# Editing a minibinder against a Megasphaera WH2 domain-containing protein

The surface this binder covers is formed mainly by two helical stretches of the target, together with a short strand and nearby loops. It mixes charged side chains with nonpolar ones. The target is a WH2 domain-containing protein from Megasphaera, possibly a single domain of it, and the binder is a 63-residue minibinder with three helices.

Target sequence: MSYRTVLALNFDAERLRLLKHVSLISKAAVRAVTEEEKDETVGKLLGLSEDEIKEIAALAQESEEGVAIPEDAKPVTKEAIVLCGFDRSAAGELLEAIKRGKLKHVPLKAMLTPNNISWTLRTVLYELNEEHEQFKKMGSK

Starting binder: QKEFEKEIKELLEAIREYYYDDGYSDKQIEKILKRYAKAFRSDEKLFKKYRKMIARIYGFKPQ

Structure prediction before any mutation:
Amino acid sequence: MSYRTVLALNFDAERLRLLKHVSLISKAAVRAVTEEEKDETVGKLLGLSEDEIKEIAALAQESEEGVAIPEDAKPVTKEAIVLCGFDRSAAGELLEAIKRGKLKHVPLKAMLTPNNISWTLRTVLYELNEEHEQFKKMGSK
Amino acid sequence: QKEFEKEIKELLEAIREYYYDDGYSDKQIEKILKRYAKAFRSDEKLFKKYRKMIARIYGFKPQ
């Protein structure tokens, strides 16, 4: 059975403890990402070799280059999770458990995909925040 | 044009999940989805942009 991993970004200690507890529902290990580790790729944090990362990235239907983060971009401090080894059903169960439990809300979330496995966590965080802000704008109209 | 409307419906259901996970009520979401539907019918570039964003977030390819 594949091991599920939740990469956790920008969680403080208490929120991380809560995330670890709720992630037990999905039999998922939680991996807290340090500030320095944000410059590493998702694949490397999961322990994959460069060749393994290339193999998985080649499964992407559309090749996407990493996005250059603008020099004037503000640091993203929102909590984020990247769900690795989850199918859609398992991800939905985890997100529902977060909502029903003490965490209540994690604003940024994504699945590990062939497109993002070779991205740095900093790039993932930036892109998720940009998408979240677009959803917020549409939701407030 | 049947195919485009089906694609819009599928995308709206994924967007429903996003707002639900973000803590919005069913009533709020219905109001928001009506705005999305109107926007997507009049702006195909916007539709394709959100389709790509949702696929990235949820790891699936809407058809």

Nothing here is measured in an assay; all structures and effects on binding are computed predictions. Each design is made from the best design so far and compared with it, beginning with the starting binder.

## I57->E

After I57->E, the binder is predicted to show a large loss in affinity. In helix 3, I57 rests against target K109 and F135 and shares a backbone hydrogen bond with target M111. The glutamate variant cannot be placed reliably. A negative charge may be unwelcome so near target E131. The edit is dropped.

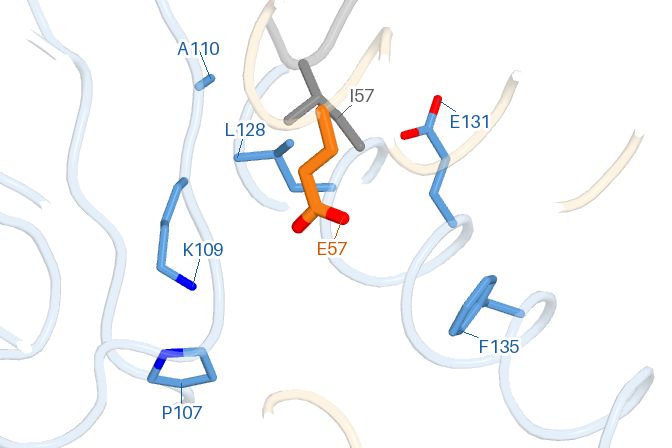
I57->E near target K109, E131 and F135, with the old side chain gray, the new one orange and target residues blue. Here and below, any dashes link polar atoms that lie close in one sampled model; some don't hold up in repeat predictions, and the text doesn't count them.

## I57->R

Variant I57->R, modelled against the target, shows about the same affinity. Arginine exchanges the isoleucine's contacts for a hydrogen bond to the target K109 backbone, packing against target L128 and a salt bridge with target E131. Binder R56 meanwhile loses its salt bridge to target E64, so gains and losses may cancel. The starting binder stays.

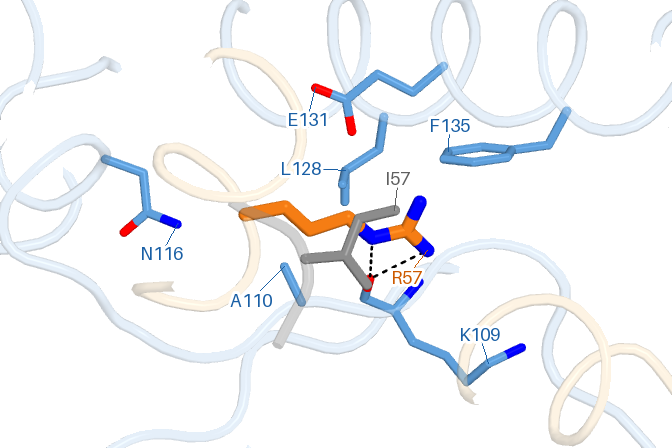
I57->R among target K109, L128, E131 and F135.

## Y18->H

The computed verdict on Y18->H is weaker binding. In helix 1, tyrosine hydrogen-bonds to target H132 and lies against target F135; histidine keeps only the latter contact. The binder also shifts, separating its D21 from target L95 and its M53 from target Q134, and breaking the hydrogen bond from its Y20 to target E96. The cost appears to spread beyond the edited site, and the edit is set aside.

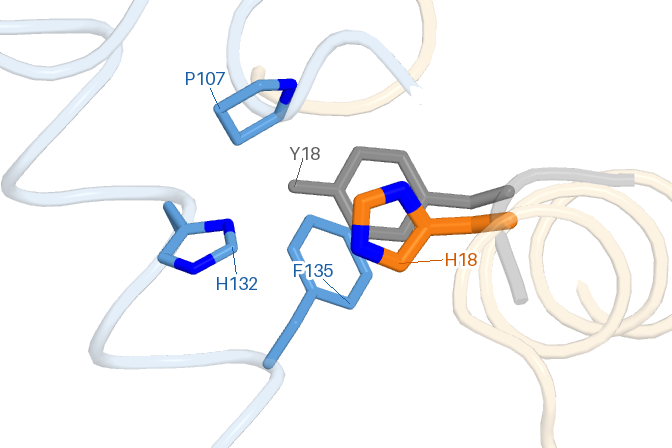
Y18->H beside target H132 and F135.

## D21->Y

With D21->Y installed, the design is expected to be a far inferior binder. The helix 1 aspartate sits against target L95, while the tyrosine variant has no dependable bound arrangement. An aromatic ring could reasonably suit a leucine neighbour, so the old contact does not explain the loss. The starting binder remains the best design so far.

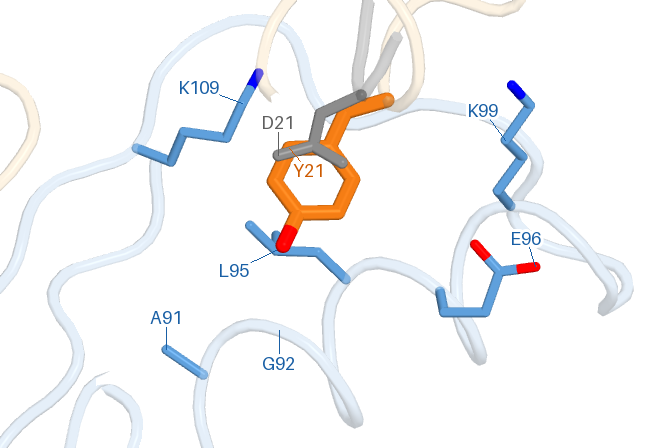
D21->Y laid onto the earlier design's pose, near target G92, L95 and E96.

## E17->W

Introducing E17->W sharply decreases predicted affinity. E17, in helix 1, only grazes target R88, yet with tryptophan the binder's placement becomes uncertain. Losing a negative charge near that arginine may matter, as may the added bulk. E17 is retained.

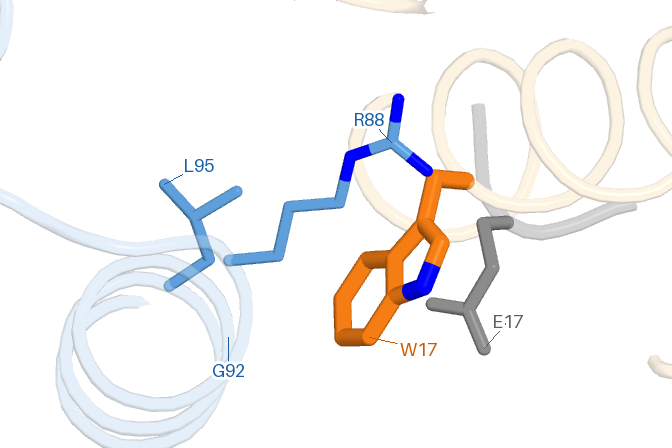
E17->W near target R88, G92 and L95.

## I32->K

After I32->K, the binder is predicted to bind much more loosely. I32, in helix 2, lies against target G139, and the lysine variant yields no convincing complex. Glycine lets a neighbour approach closely but offers no countercharge, which probably makes this a poor place for lysine. The edit is discarded.

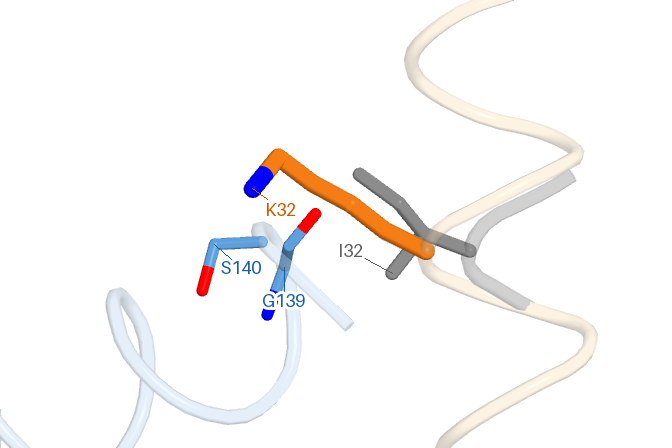
I32->K laid onto the earlier design's pose, beside target G139 and S140.

## Y24->R

Following Y24->R, the binder shows a large computed loss in affinity. This loop tyrosine has no consistent partner on the target, and the arginine variant cannot be positioned with confidence. The contacts leave the result unexplained, though the tyrosine might help shape the binder's own loop. Y24 stays.

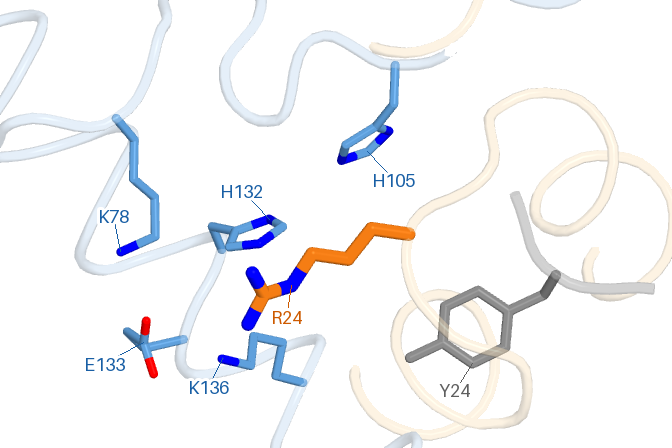
Y24->R laid onto the earlier design's pose, near target H105, H132 and K136.

## Y19->Q, I32->H and I57->E

The variant carrying Y19->Q, I32->H and I57->E has far lower modelled affinity. Binder Y19, in helix 1, hydrogen-bonds to the target F135 backbone and touches target F135 and G139. Binder I32 also meets G139, and binder I57 meets target K109 and F135. With all three replaced, no reliable complex emerges. I57->E is damaging alone, so this design says little about the other two edits. None is kept.

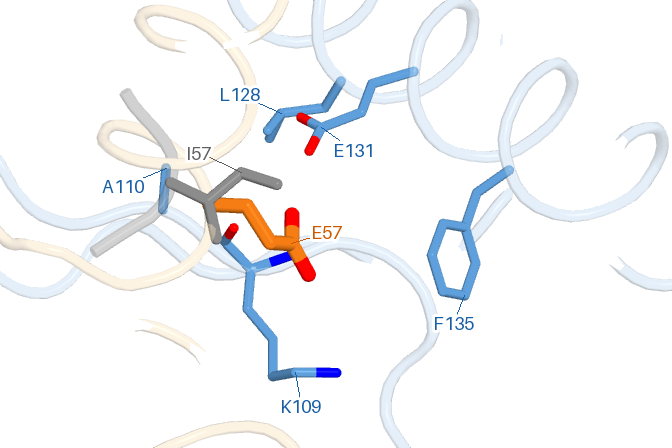
I57->E, one of the three edits, near target K109, E131 and F135.

## I54->E

For I54->E, the prediction is worsened binding. I54, in helix 3, leans on target F135, and the glutamate variant's position on the target is unresolved. A carboxylate is costly to remove from water, and a phenyl ring probably offers little in return. The starting binder is still the best design so far.

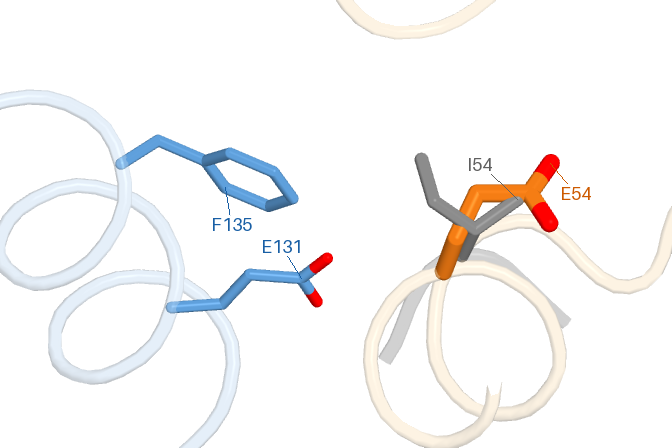
I54->E beside target E131 and F135.

## D21->Y, M53->I and I57->R

With D21->Y, M53->I and I57->R installed, the design is predicted to be a superior binder. Y21 keeps the contact with target L95 and adds a hydrogen bond to the target G92 backbone. In helix 3, I53 touches target E131 and F135 as methionine does, but gives up target Q134.

R57 preserves the backbone pairing with target M111, lies along target L128, hydrogen-bonds to the backbones of target K109 and L128, and forms a salt bridge with target E131. Nearby, binder R56 gains backbone hydrogen bonds to target T113 and N116, while binder I54 draws away from F135.

Alone, D21->Y is strongly unfavourable and I57->R is neutral, and M53->I has no separate test. The gain therefore belongs to the combination, and all three edits are carried forward.

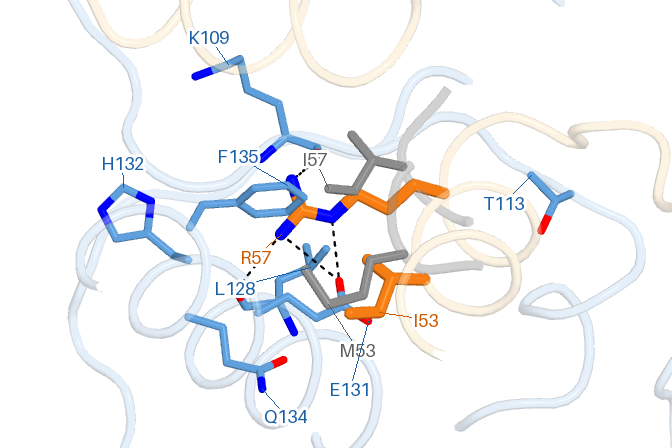
I57->R and M53->I among target K109, L128, E131, Q134 and F135.

## P62->V

Introducing P62->V leaves predicted affinity essentially unchanged. The proline, in the binder's tail, touches target Q61, whereas valine finds no lasting partner. Binder Y50 picks up a contact with target Q134. The tail contact seems dispensable, and the edit is not adopted.

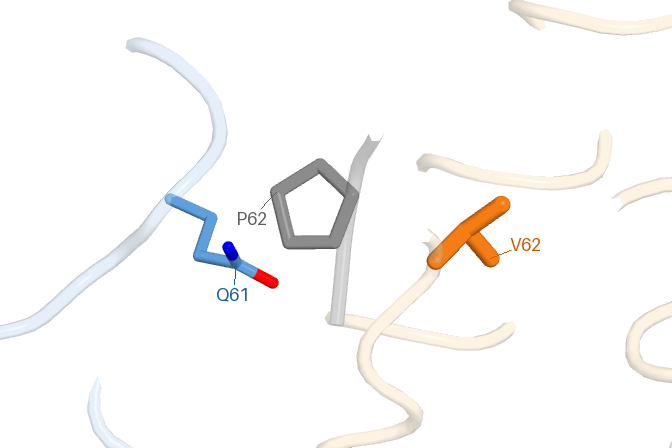
P62->V near target Q61.

## Y18->F, I32->V and R35->Q

After Y18->F, I32->V and R35->Q, the binder is expected to bind more loosely. F18 touches target H132 and F135 but lacks the hydroxyl that bonds to H132. V32 meets target M138 instead of G139. In helix 2, R35 hydrogen-bonds to the backbones of target M138 and K141, which the shorter glutamine hardly reaches. The lost hydrogen bonds are a plausible cause, but no single edit is isolated. All three are dropped.

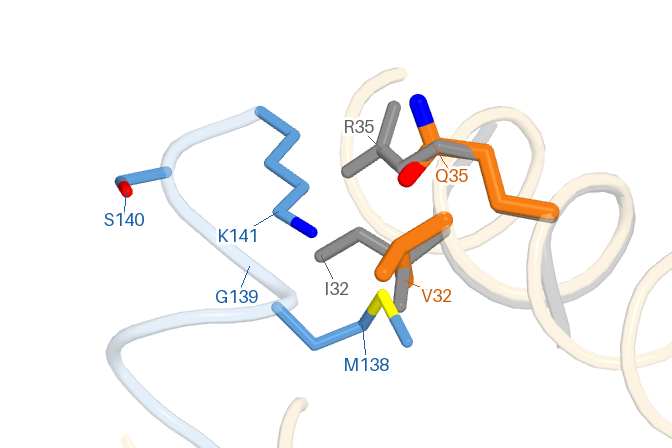
R35->Q and I32->V beside target M138, G139 and K141.

## Y19->L

After Y19->L, the binder shows a large predicted loss in affinity relative to the best design so far. Tyrosine covers target F135 and G139 and hydrogen-bonds to the F135 backbone, while leucine makes no persistent contact. A new contact between binder Y50 and target M138 does not compensate. Being hydrophobic is apparently not enough without tyrosine's reach or hydroxyl, and Y19 stays.

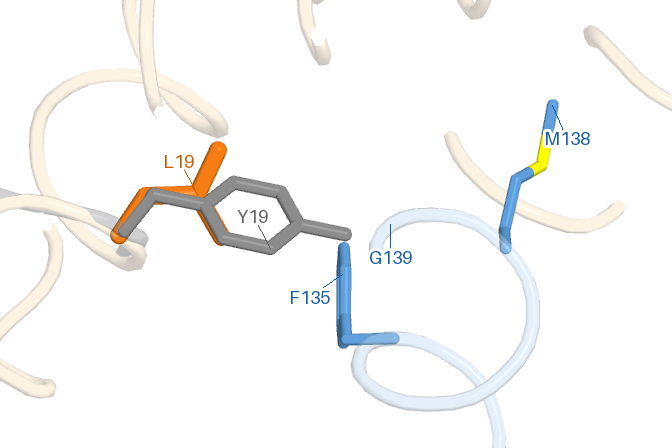
Y19->L near target F135, M138 and G139.

## Y18->F, K49->E and Y58->R

The variant with Y18->F, K49->E and Y58->R shows no clear change in computed affinity. F18 again replaces the hydrogen bond to target H132 with packing. In helix 3, E49 hydrogen-bonds to target Q134, which lysine simply rests against. Y58 brushes target M111 and T113, whereas R58 brings its positive charge close to target R88.

Elsewhere, binder D22 and Y24 gain polar contacts with target K136, while binder Y21 loses its hydrogen bond to target G92 and binder R56 loses those to target T113 and N116. These effects may offset one another. The best design so far is unchanged.

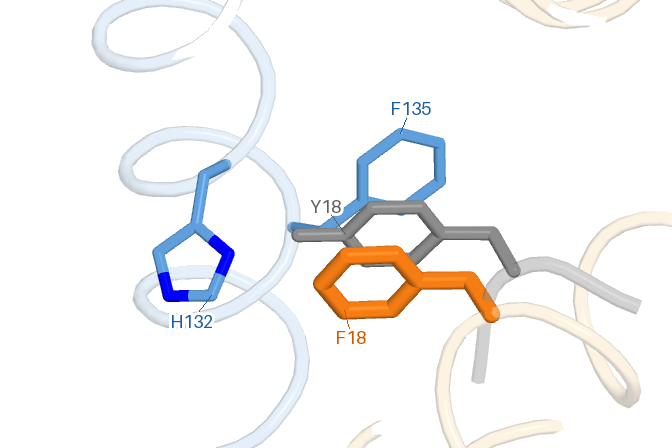
Y18->F beside target H132 and F135.

## Y50->D

The modelled verdict on Y50->D is much weaker binding. The helix 3 tyrosine presses against target F135. Aspartate instead hydrogen-bonds to target Q134, and binder Y36 comes into contact with F135. A small charged group seems a poor exchange for the aromatic ring, even with a new hydrogen bond. Y50 is retained.

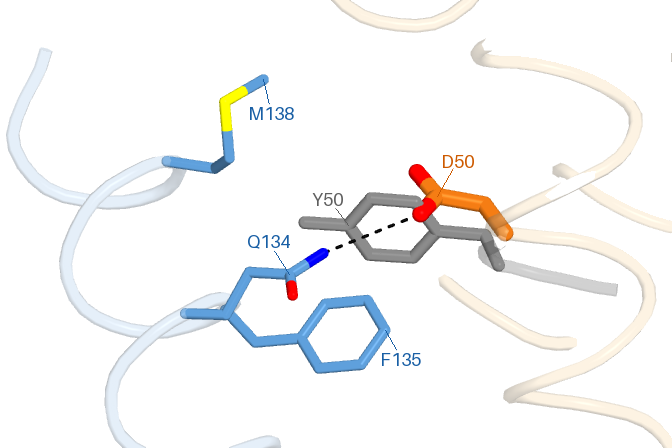
Y50->D near target Q134, F135 and M138.

## Y18->H, alongside Y21, I53 and R57

With Y18->H installed in the best design so far, the prediction is a superior binder. Histidine again keeps the contact with target F135 and loses the hydrogen bond to target H132. This time binder D22 gains a salt bridge with target K109, while binder I15 leaves F135.

The same local exchange is unfavourable in the starting binder, so its value evidently depends on the three edits adopted since. The new salt bridge may contribute. H18 is carried forward.

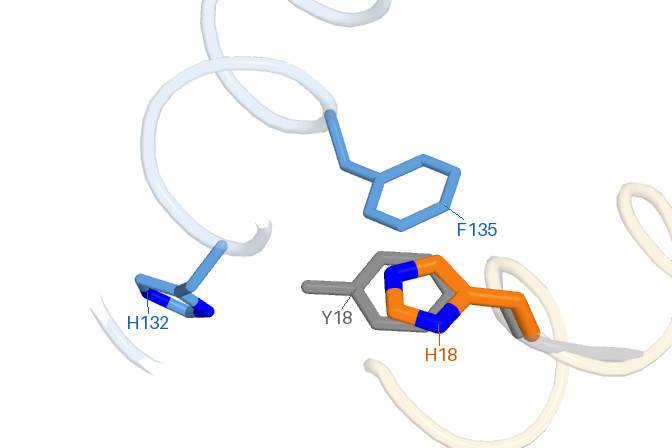
Y18->H with target H132 and F135.

## K61->Q

Introducing K61->Q leaves the computed affinity about where it is. This lysine in the binder's tail only skims target Q61, and its replacement has no regular contact, so there is probably little to gain or lose. K61 stays.

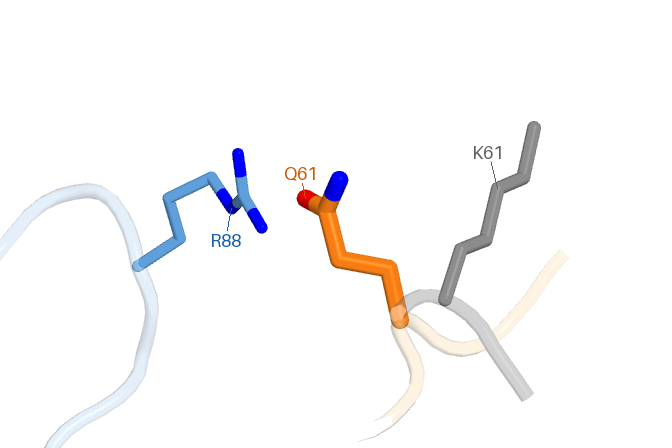
K61->Q shown with target R88.

## I54->M

After I54->M, the binder is predicted to bind tighter. In the best design so far, I54 scarcely reaches target F135; the longer, flexible methionine settles against it. Together with the loss on I54->E, this suggests the site favours a nonpolar side chain with enough reach.

Binder R57 also gains contact with F135, binder Y21 gains a backbone hydrogen bond to target K109, and binder R51 forms a salt bridge with target E62. In exchange, binder Y19 and Y24 leave target G139, and binder D22 loses its hydrogen bond to target H105. M54 is carried forward.

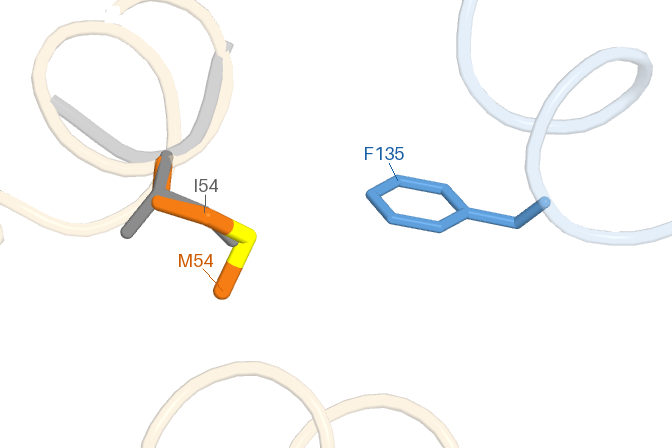
I54->M beside target F135.

## R35->E

After R35->E, the binder is expected to show a loss in affinity. Arginine lies against target M138 and K141 and hydrogen-bonds to their backbones, while glutamate just brushes M138. Glutamate is shorter and cannot donate hydrogen bonds to backbone carbonyls, which probably explains part of the loss. Binder Y21, R57 and Y58 also lose contacts with target K109, F135 and A110, respectively. R35 is retained.

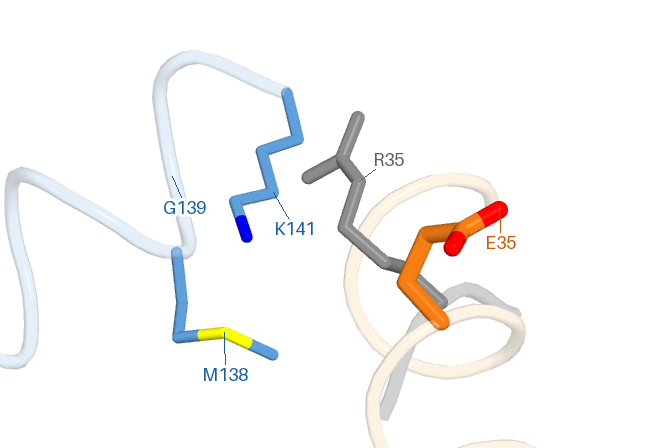
R35->E near target M138, G139 and K141.

## The resulting design

The best design overall carries Y18->H, D21->Y, M53->I, I54->M and I57->R. It is predicted to bind far better than the starting binder, and its interface is modelled with confidence.

Final sequence: QKEFEKEIKELLEAIREHYYYDGYSDKQIEKILKRYAKAFRSDEKLFKKYRKIMARRYGFKPQ

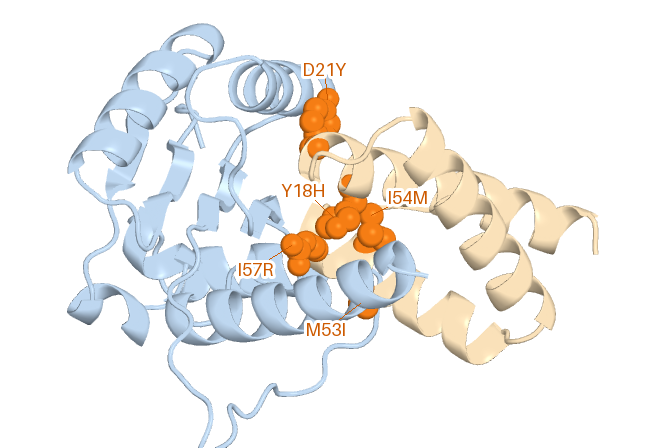
The whole final complex, with the target pale blue, the binder pale orange and side chains that differ from the start as orange spheres.

## What this target wants from a binder

The predictions favour aromatic and nonpolar side chains around target F135, supplied by binder H18, Y19, Y50, I53 and M54. Tyrosine is preferred over leucine at 19 and over aspartate at 50, and methionine does best of the residues tried at 54.

Around this core, they favour long side chains that hydrogen-bond to the target backbone: binder R35 at target M138 and K141, Y21 at target G92, and R57 at target K109 and L128. Binder R56 and R57 also face the acidic patch of target E127 and E131. Y21 and R57 are favoured only as part of the set with I53, and H18 only once that set is present.

The predictions argue against acidic residues at binder positions 35, 50, 54 and 57 and, at least in the starting binder, against tryptophan at 17, arginine at 24 and lysine at 32. The edits tried at tail positions 61 and 62 make little predicted difference.